An arginine on an exposed helix is the residue that most sets this site apart. It is long and positively charged, it has a phenylalanine for a neighbour, and a binder can approach it with acids, hydrogen-bonding groups or a flat aromatic face. It belongs to a VapC family toxin from Brevundimonas, the toxin half of a type II toxin-antitoxin system; the sequence used may be one domain of the protein. The binder is a nanobody, a single antibody domain that makes contact mainly through three loops, CDR1 to CDR3.

The structures and the outcomes below were both computed by a structure prediction model, not measured, and real binding may differ. Each mutant is compared with the parent, the best design so far, and takes its place only if superior. Residues are numbered sequentially along each chain as shown, not by an antibody scheme, and the headings name binder residues.

Target: MFYLDASIIVASVIREARTADVQDWWEAQRSDITFSAWTLTESISALSLRLRNGSITAAEKQNAVGFIRRIPNSYQRVPISEAHFLTAMRYTDQHELGLRAGDALHVAIAADFQHVVVTLDKKMADAANRLGVQVLLL

Starting nanobody: QVQLVEYGGGSVQAGGYLRLSCVASGSISSFDFMGWYRQAPGKERELVASITSDGSTDYADSVKGRFTISRDNAKNTVYLQMNSLKPEDTAVYYCAAYRLGRMASPYWGQGTQVTVSS

Modelled complex:
């Protein structure tokens, strides 16, 4: 199972530099995809930022958020628990990793379910690898 | 490779109705979202209605209560029932199909003209 962070969702719902690469990878892995409510929350937050900084229009954001809110139930969503937050605390306490709290939560969730973290973020991928969590940097 | 072909366009008087069909050359169950867009001359293409593979629907405010999207997986067809048509609904109507992961790169039909005269 591939656990997607927000960078993968955003690249699939709006056109960015990495969109073509993410689309091609995702098409090959359609049946092995999962994500969490944290993935979706961060994705909408990232789209809001792009609207505020002028990278996308209001219409583009509305369309992308509409897709995210209505992802079919056939796609598995992994549950989040208090234990995931406690694990994320241990990860972000390791200051040499430079792992931000939001990214630490993704890594903690994926580790619990033994999923492969998929991301466009090199810093997150490097930190996950050092933690012994399976990761795929696209 | 999936092809989408729209049917059911034409000319109708205001207050009338039309039913559009979008027939896919392959199974529509493989798409996560399907929808109808329209483009009037000199305007940008706009979303009219969408339906997910699990049947959830959404509508533009301008058509809510007048238009209904539905799907028939056995016929690989998505429909748009358009009631209480107004001259402002005049446009080319396009069918679109999306897969999660490729939402920025949908498949498009060639479009069908709808003309509503007063």

The arginine is the target's Arg70. In the starting design, the binder's Phe33, Ser50, Thr52, Ser56 and Asp58 all met it. CDR3 reached further, to the target helix carrying Ser12 and Val13 and to the one carrying Trp26 and Glu27.

## Mutant 1: Phe33, Leu100 and Ala104

This mutant combined isoleucine in place of Phe33, glutamate in place of Leu100 and isoleucine in place of Ala104, and it was far inferior to the parent by the score. In the parent, Phe33 in CDR1 lay against the target's Phe67, Arg70 and Pro72. Leu100 in CDR3 covered Trp26, Ile71 and Tyr75, while Ala104 paired backbone to backbone with Ser12. The model could not place the mutant reliably, so its own contacts cannot be read. An acid among greasy target residues is a likely source of trouble, but the three replacements were not separated.

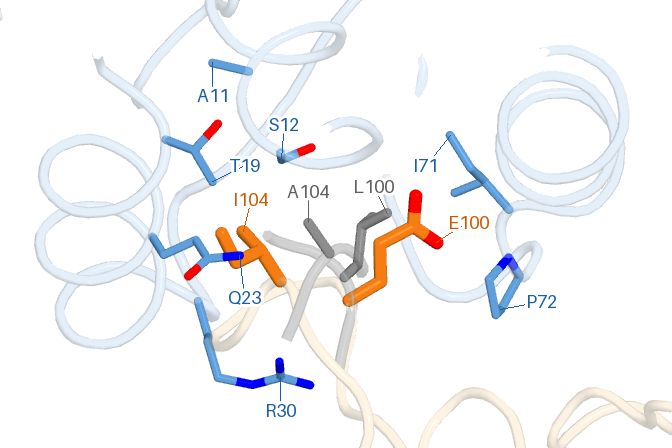
Isoleucine in place of Ala104 and glutamate in place of Leu100, laid onto the parent's pose near the target's Ser12, Ile71 and Pro72; old side chains are gray, new ones orange and target residues blue. Here and below, any dashes link polar atoms that lie close in one sampled model; only those that persist from model to model count as bonds in the text.

## Mutant 2: Thr52

Serine in place of Thr52, in CDR2, gave a mutant superior to the parent by the score, and it became the new parent. Thr52 had rested on the target's Arg70, which the smaller serine only grazed. Nearby, the binder's Leu47 now met Asn63 and Ser56 lay against Arg70, while salt bridges from Asp32 to Arg30 and from Arg102 to Asp24 disappeared. Less bulk at position 52 may have let its neighbours settle closer, though the contacts alone do not settle the matter.

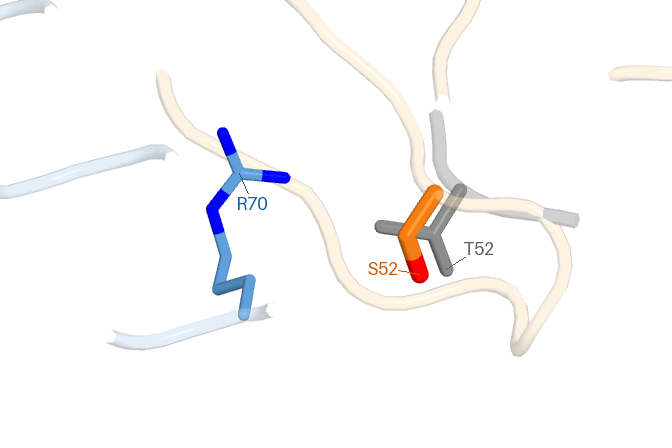
Serine in place of Thr52, beside the target's Arg70.

## Mutant 3: Phe33

Serine in place of Phe33 made a mutant far inferior to the parent by the score. The phenylalanine's contacts with the target's Phe67, Arg70 and Pro72 vanished, and serine made no lasting ones of its own. The binder's Asp32 also lost Tyr75. New salt bridges, from Asp58 to Arg70 and from Arg102 to Asp24, did not make up the difference. Serine is probably too small and too polar to replace an aromatic ring here.

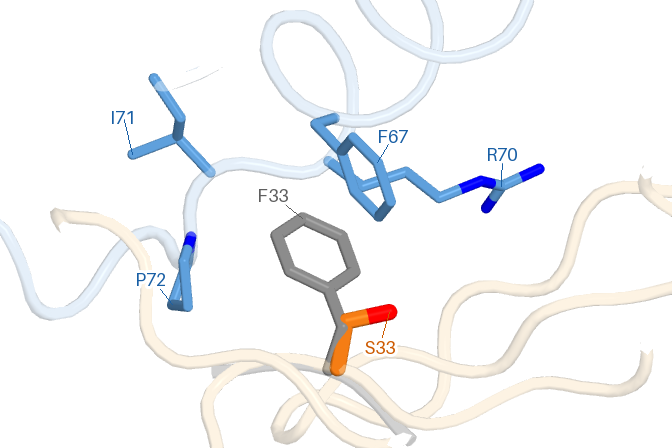
Serine in place of Phe33, near the target's Phe67, Arg70, Ile71 and Pro72.

## Mutant 4: Leu100

With serine in place of Leu100, the mutant was far inferior to the parent by the score. Leu100 had filled a greasy patch formed by the target's Trp26, Ile71 and Tyr75. No dependable arrangement emerged for the mutant, so what serine touched is unknown. A short polar side chain would be expected to leave such a patch poorly covered.

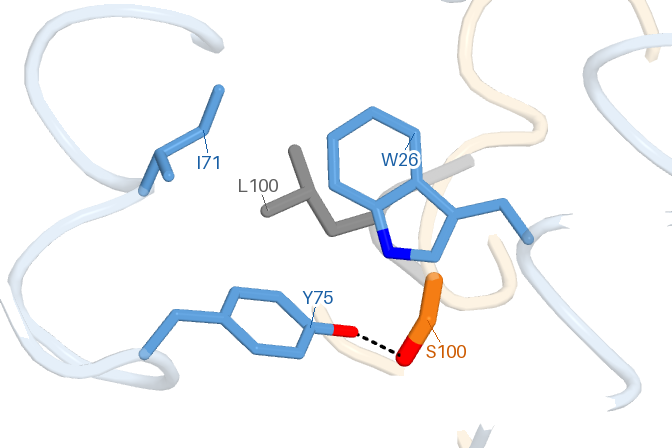
Serine in place of Leu100, near the target's Trp26, Ile71 and Tyr75.

## Mutant 5: Phe33, Tyr98 and Tyr107

Here proline stood in place of Phe33, serine in place of Tyr98 and phenylalanine in place of Tyr107. By the score, the mutant was far inferior to the parent. Phe33 and Tyr98 had both lain against the target's Phe67, whereas Tyr107 had only brushed Glu27. The predicted complex was too uncertain to interpret. Losing two aromatic rings from around Phe67 may explain much of the drop, but the replacements came together.

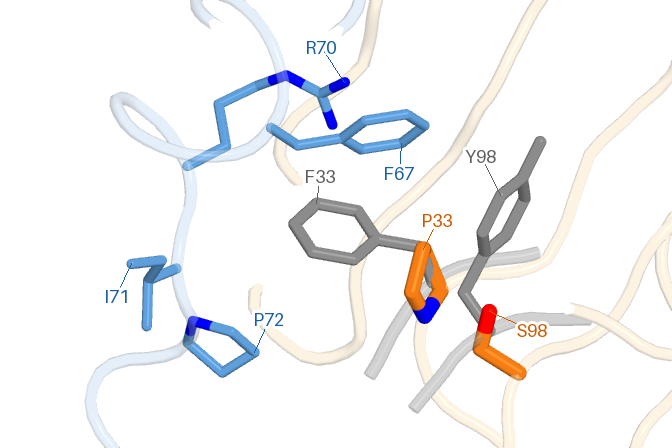
Proline in place of Phe33 and serine in place of Tyr98, laid onto the parent's pose near the target's Phe67, Arg70 and Pro72.

## Mutant 6: Leu100 and Arg102

Valine in place of Leu100 was joined by serine in place of Arg102, and the mutant proved far inferior to the parent by the score. Valine still covered the target's Trp26, Ile71 and Tyr75. Arg102 had rested on Gln23 and formed a salt bridge with Glu27; serine kept only Gln23. Elsewhere, the binder's Asp54 lost Pro72 and the backbone of Asn73. The missing positive charge opposite Glu27 is a plausible cause, although valine's share remains unknown.

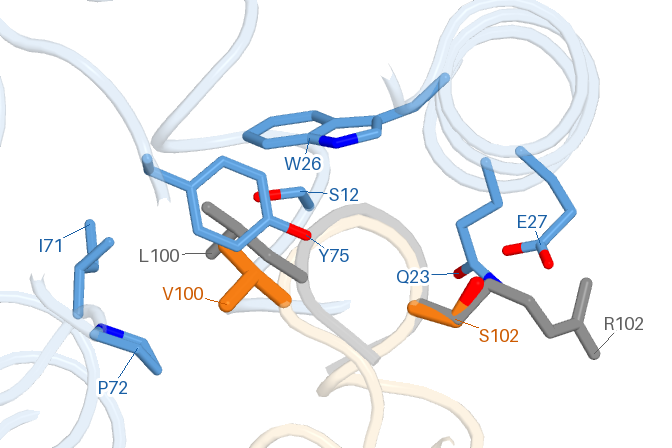
Valine in place of Leu100 and serine in place of Arg102, near the target's Gln23, Trp26, Glu27 and Tyr75.

## Mutant 7: Ser50

Threonine in place of Ser50, in CDR2, yielded a mutant inferior to the parent by the score. The hydrogen bond to the target's Arg70 survived the change. What disappeared lay to either side: the binder's Leu47 left Asn63, and Ser56 no longer rested on Arg70. Threonine's extra bulk may have disturbed this close-fitting region.

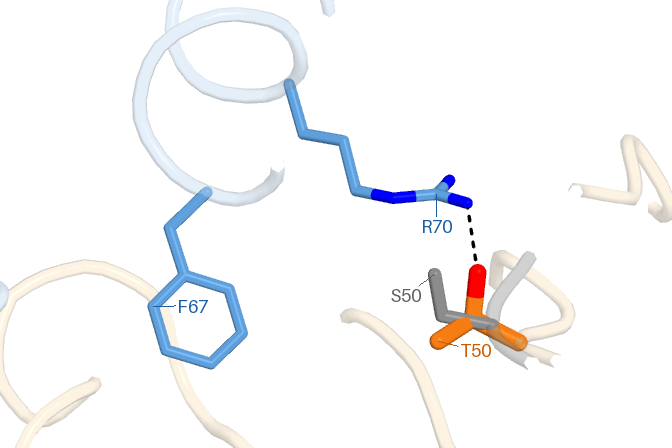
Threonine in place of Ser50, near the target's Phe67 and Arg70.

## Mutant 8: Phe33 and Ser56

Alanine in place of Phe33 came with isoleucine in place of Ser56; the result was far inferior to the parent by the score. Alanine held no lasting contact where phenylalanine had covered the target's Phe67, Arg70 and Pro72. At position 56, the backbone hydrogen bond to Arg70 was lost, and isoleucine merely skimmed that residue. Loss of the aromatic surface probably mattered, but isoleucine's part cannot be separated.

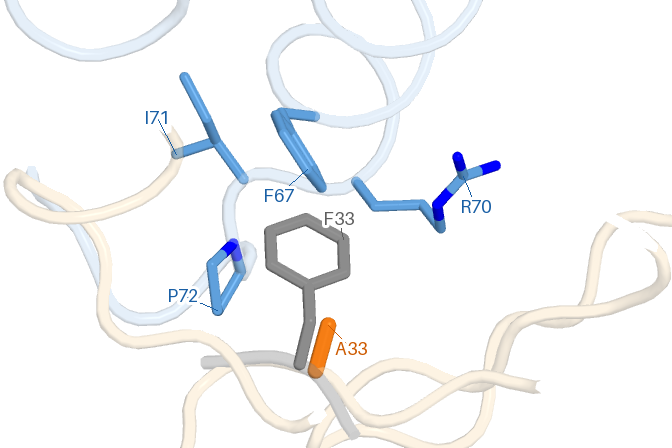
Alanine in place of Phe33, near the target's Phe67, Arg70, Ile71 and Pro72.

## Mutant 9: Ser105

Aspartate in place of Ser105, near the end of CDR3, left the mutant inferior to the parent by the score. Ser105 had hydrogen-bonded to the target's Gln23. Aspartate kept that bond and added a salt bridge with Arg15, an apparently favorable pairing of charges. Yet the binder's Leu47 lost Asn63 and Ser56 moved off Arg70, which may have cost more than the new bridge supplied.

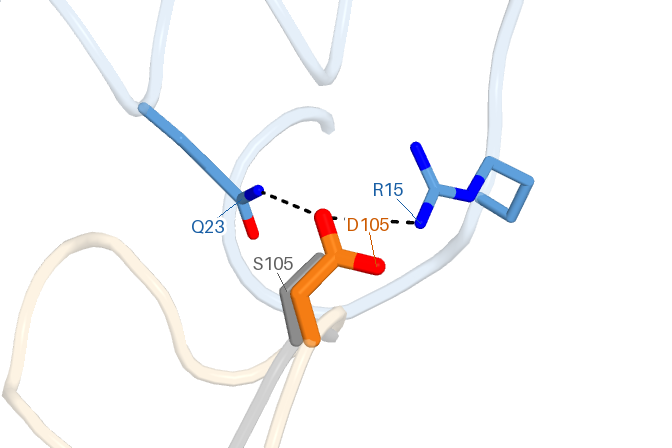
Aspartate in place of Ser105, near the target's Arg15 and Gln23.

## Mutant 10: Arg99, Gly101 and Arg102

Three CDR3 replacements arrived together: tryptophan in place of Arg99, leucine in place of Gly101 and lysine in place of Arg102. This mutant was superior to the parent by the score and became the new parent. Arg99 had made no lasting contact, but tryptophan lay against the target's Trp26 and Arg30. Leu101 reached Leu4, Trp26 and Ile33, where glycine had offered almost nothing. Lys102 preserved the salt bridge with Glu27. Added greasy surface likely helped, though no single replacement can claim the gain.

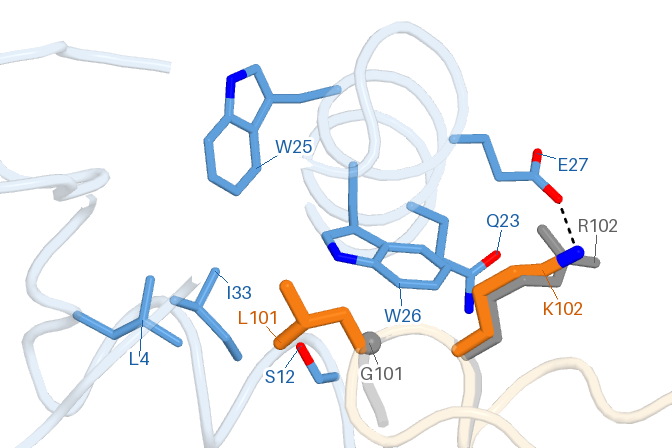
Leucine in place of Gly101 and lysine in place of Arg102, near the target's Leu4, Trp26, Glu27 and Ile33.

## Mutant 11: Phe33 and Leu100

Lysine in place of Phe33 and phenylalanine in place of Leu100 produced a mutant far inferior to the parent by the score. Phe33 had covered the target's Phe67, Arg70 and Pro72, and Leu100 had rested on Ile71 and Tyr75. The mutant's pose was too doubtful for its contacts to be trusted. Lysine would bring positive charge close to Arg70, a likely penalty, but the larger ring at position 100 may also have contributed.

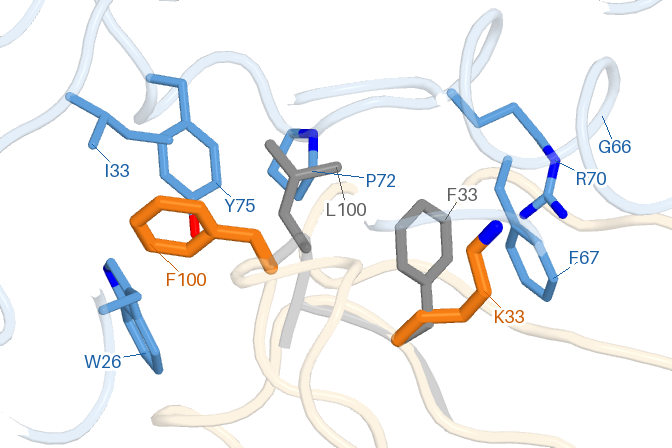
Phenylalanine in place of Leu100 and lysine in place of Phe33, laid onto the parent's pose near the target's Phe67, Arg70, Pro72 and Tyr75.

## Mutant 12: Asp32, Phe33 and Leu101

The replacements were leucine in place of Asp32, threonine in place of Phe33 and methionine in place of Leu101. Together they made a mutant far inferior to the parent by the score. Leu32 gained the target's Ile71 but lost the hydrogen bond to Tyr75. Met101 kept its predecessor's contacts and added Ile8. Threonine, by contrast, held nothing steadily, and the binder's Ser50 lost its hydrogen bond to Arg70. The missing ring at position 33 is the likeliest weakness, though not an isolated one.

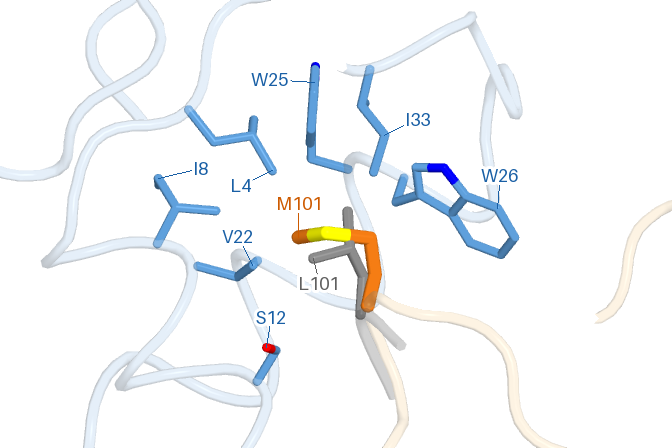
Methionine in place of Leu101, near the target's Leu4, Ile8, Trp26 and Ile33.

## Mutant 13: Ser105

Aspartate in place of Ser105, now set in the newer parent, was neither superior nor inferior by the score, and the parent stayed. Ser105 had hydrogen-bonded to the target's Arg15 and Gln23. Aspartate kept Gln23 and turned the Arg15 contact into a salt bridge, while the binder's Ala104 drew away from Arg15. Serine already engaged both residues, which may be why the added charge brought no net benefit.

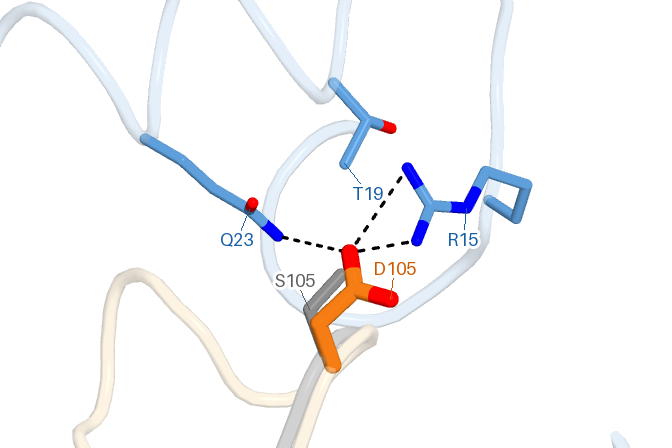
Aspartate in place of Ser105 in the newer parent, near the target's Arg15, Thr19 and Gln23.

## Mutant 14: Asp54, Lys102 and Ser105

Glycine in place of Asp54, arginine in place of Lys102 and aspartate in place of Ser105 gave a mutant far inferior to the parent by the score. Asp54 had rested on the target's Pro72, and its side chain had hydrogen-bonded to the backbone of Asn73; glycine, lacking a side chain, retained only a faint touch. Arg102 kept the salt bridge with Glu27, and Asp105 formed one with Arg15. The binder's Phe33 also slipped off Phe67 and Pro72. Loss of the Asp54 side chain is a reasonable suspect, not a proven one.

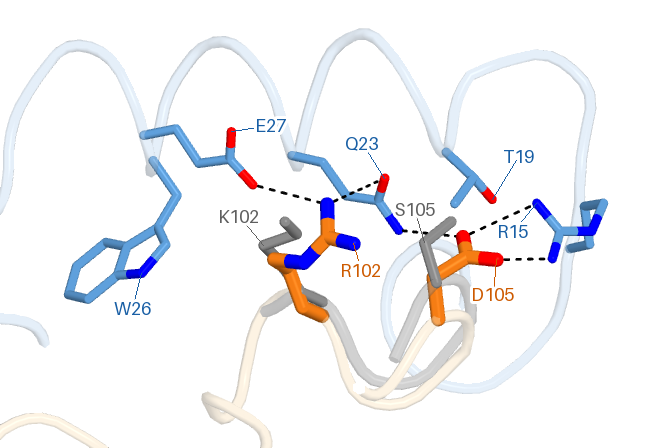
Arginine in place of Lys102 and aspartate in place of Ser105, near the target's Arg15, Gln23 and Glu27.

## Mutant 15: Leu100

Alanine in place of Leu100 left the mutant far inferior to the parent by the score. Leucine had spanned the target's Ile71 and Tyr75; alanine still met Tyr75 but no longer reached Ile71. The likely reason is size, since alanine is greasy but too short to cover the whole patch.

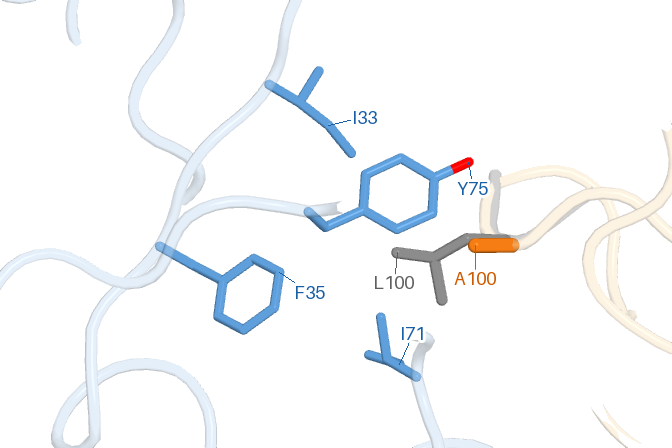
Alanine in place of Leu100, near the target's Ile33, Phe35, Ile71 and Tyr75.

## Mutant 16: Ser56 and Met103

Proline in place of Ser56 accompanied isoleucine in place of Met103. The mutant was superior to the parent by the score, and both replacements were carried forward. Pro56 kept the backbone hydrogen bond to the target's Arg70 and still lay against it. Ile103 likewise preserved the backbone pairing with Ser12 and the contacts with Val13 and Phe67. Around them, the backbone of the binder's Ser50 and the side chain of Ser52 gained hydrogen bonds to Arg70. These may account for the gain, but the contacts do not show which replacement brought them.

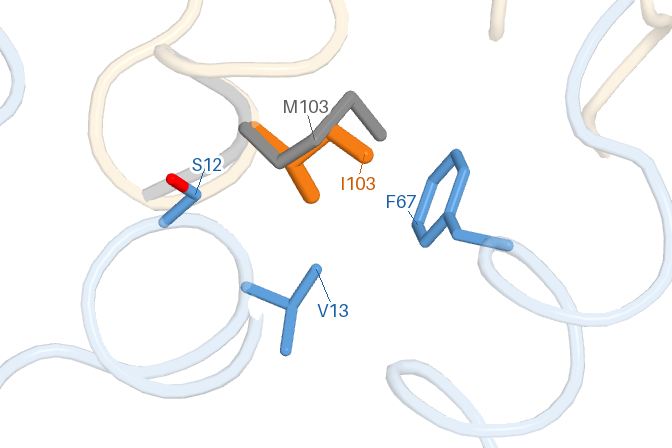
Isoleucine in place of Met103, near the target's Ser12, Val13 and Phe67.

## Mutant 17: Tyr98

Arginine in place of Tyr98 made the mutant inferior to the parent by the score. Both side chains lay against the target's Phe67. With arginine, however, the binder's Leu47 lost Asn63 and Phe67, and Ser50 also withdrew from Phe67. A charged chain is probably a poorer partner than an aromatic ring in this greasy cluster.

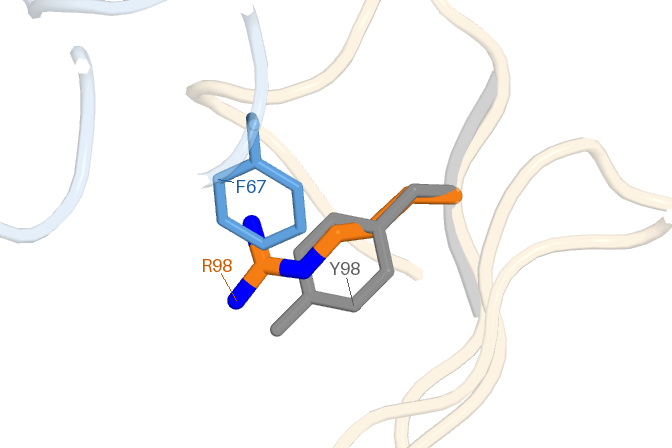
Arginine in place of Tyr98, near the target's Phe67.

## The best design

The best design overall was mutant 16, far superior to the starting nanobody by the score. It carried Ser52, Pro56, Trp99, Leu101, Lys102 and Ile103, and the model was confident of its interface.

Final nanobody: QVQLVEYGGGSVQAGGYLRLSCVASGSISSFDFMGWYRQAPGKERELVASISSDGPTDYADSVKGRFTISRDNAKNTVYLQMNSLKPEDTAVYYCAAYWLLKIASPYWGQGTQVTVSS

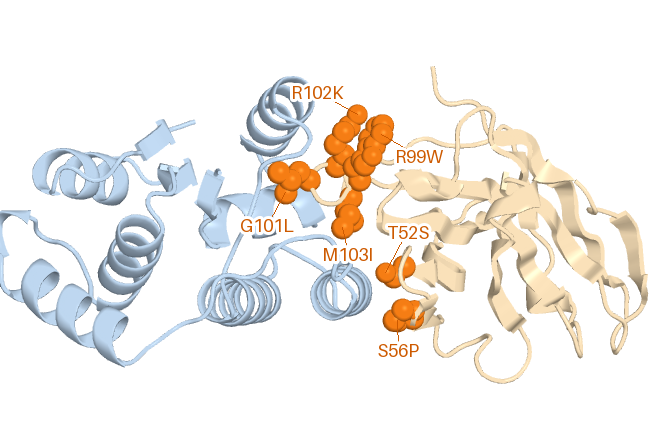
The whole final complex, with the target in pale blue, the binder in pale orange and the side chains that differ from the start as orange spheres.

## What this target wants from a binder

The predictions favor a large aromatic side chain at binder position 33, set against the target's Phe67, Arg70 and Pro72. Serine alone was far inferior there, and every mutant carrying isoleucine, proline, alanine, lysine or threonine fared as badly, though always in company. Position 98 also favors an aromatic residue over arginine.

At position 100, leucine suits the patch of Ile71 and Tyr75. Serine and alanine each failed on their own in the predictions; glutamate, valine and phenylalanine appeared only in combinations that did. Greasy residues at 99 and 101, with a positive charge at 102 facing Glu27, belonged to a superior set, but their separate worth is unknown.

Around Arg70, the predictions favor small CDR2 residues: serine over threonine at both 50 and 52. Proline at 56 and isoleucine at 103 are supported only as a pair. Asp54 appears worth keeping for its contacts with Pro72 and Asn73, though its loss was never examined alone. At 105, serine suffices, as aspartate's salt bridge with Arg15 brought no gain in either parent.

The main things to avoid are shrinking the side chains at 33 and 100, adding bulk at 50, and counting a new salt bridge as progress when neighbouring contacts are lost.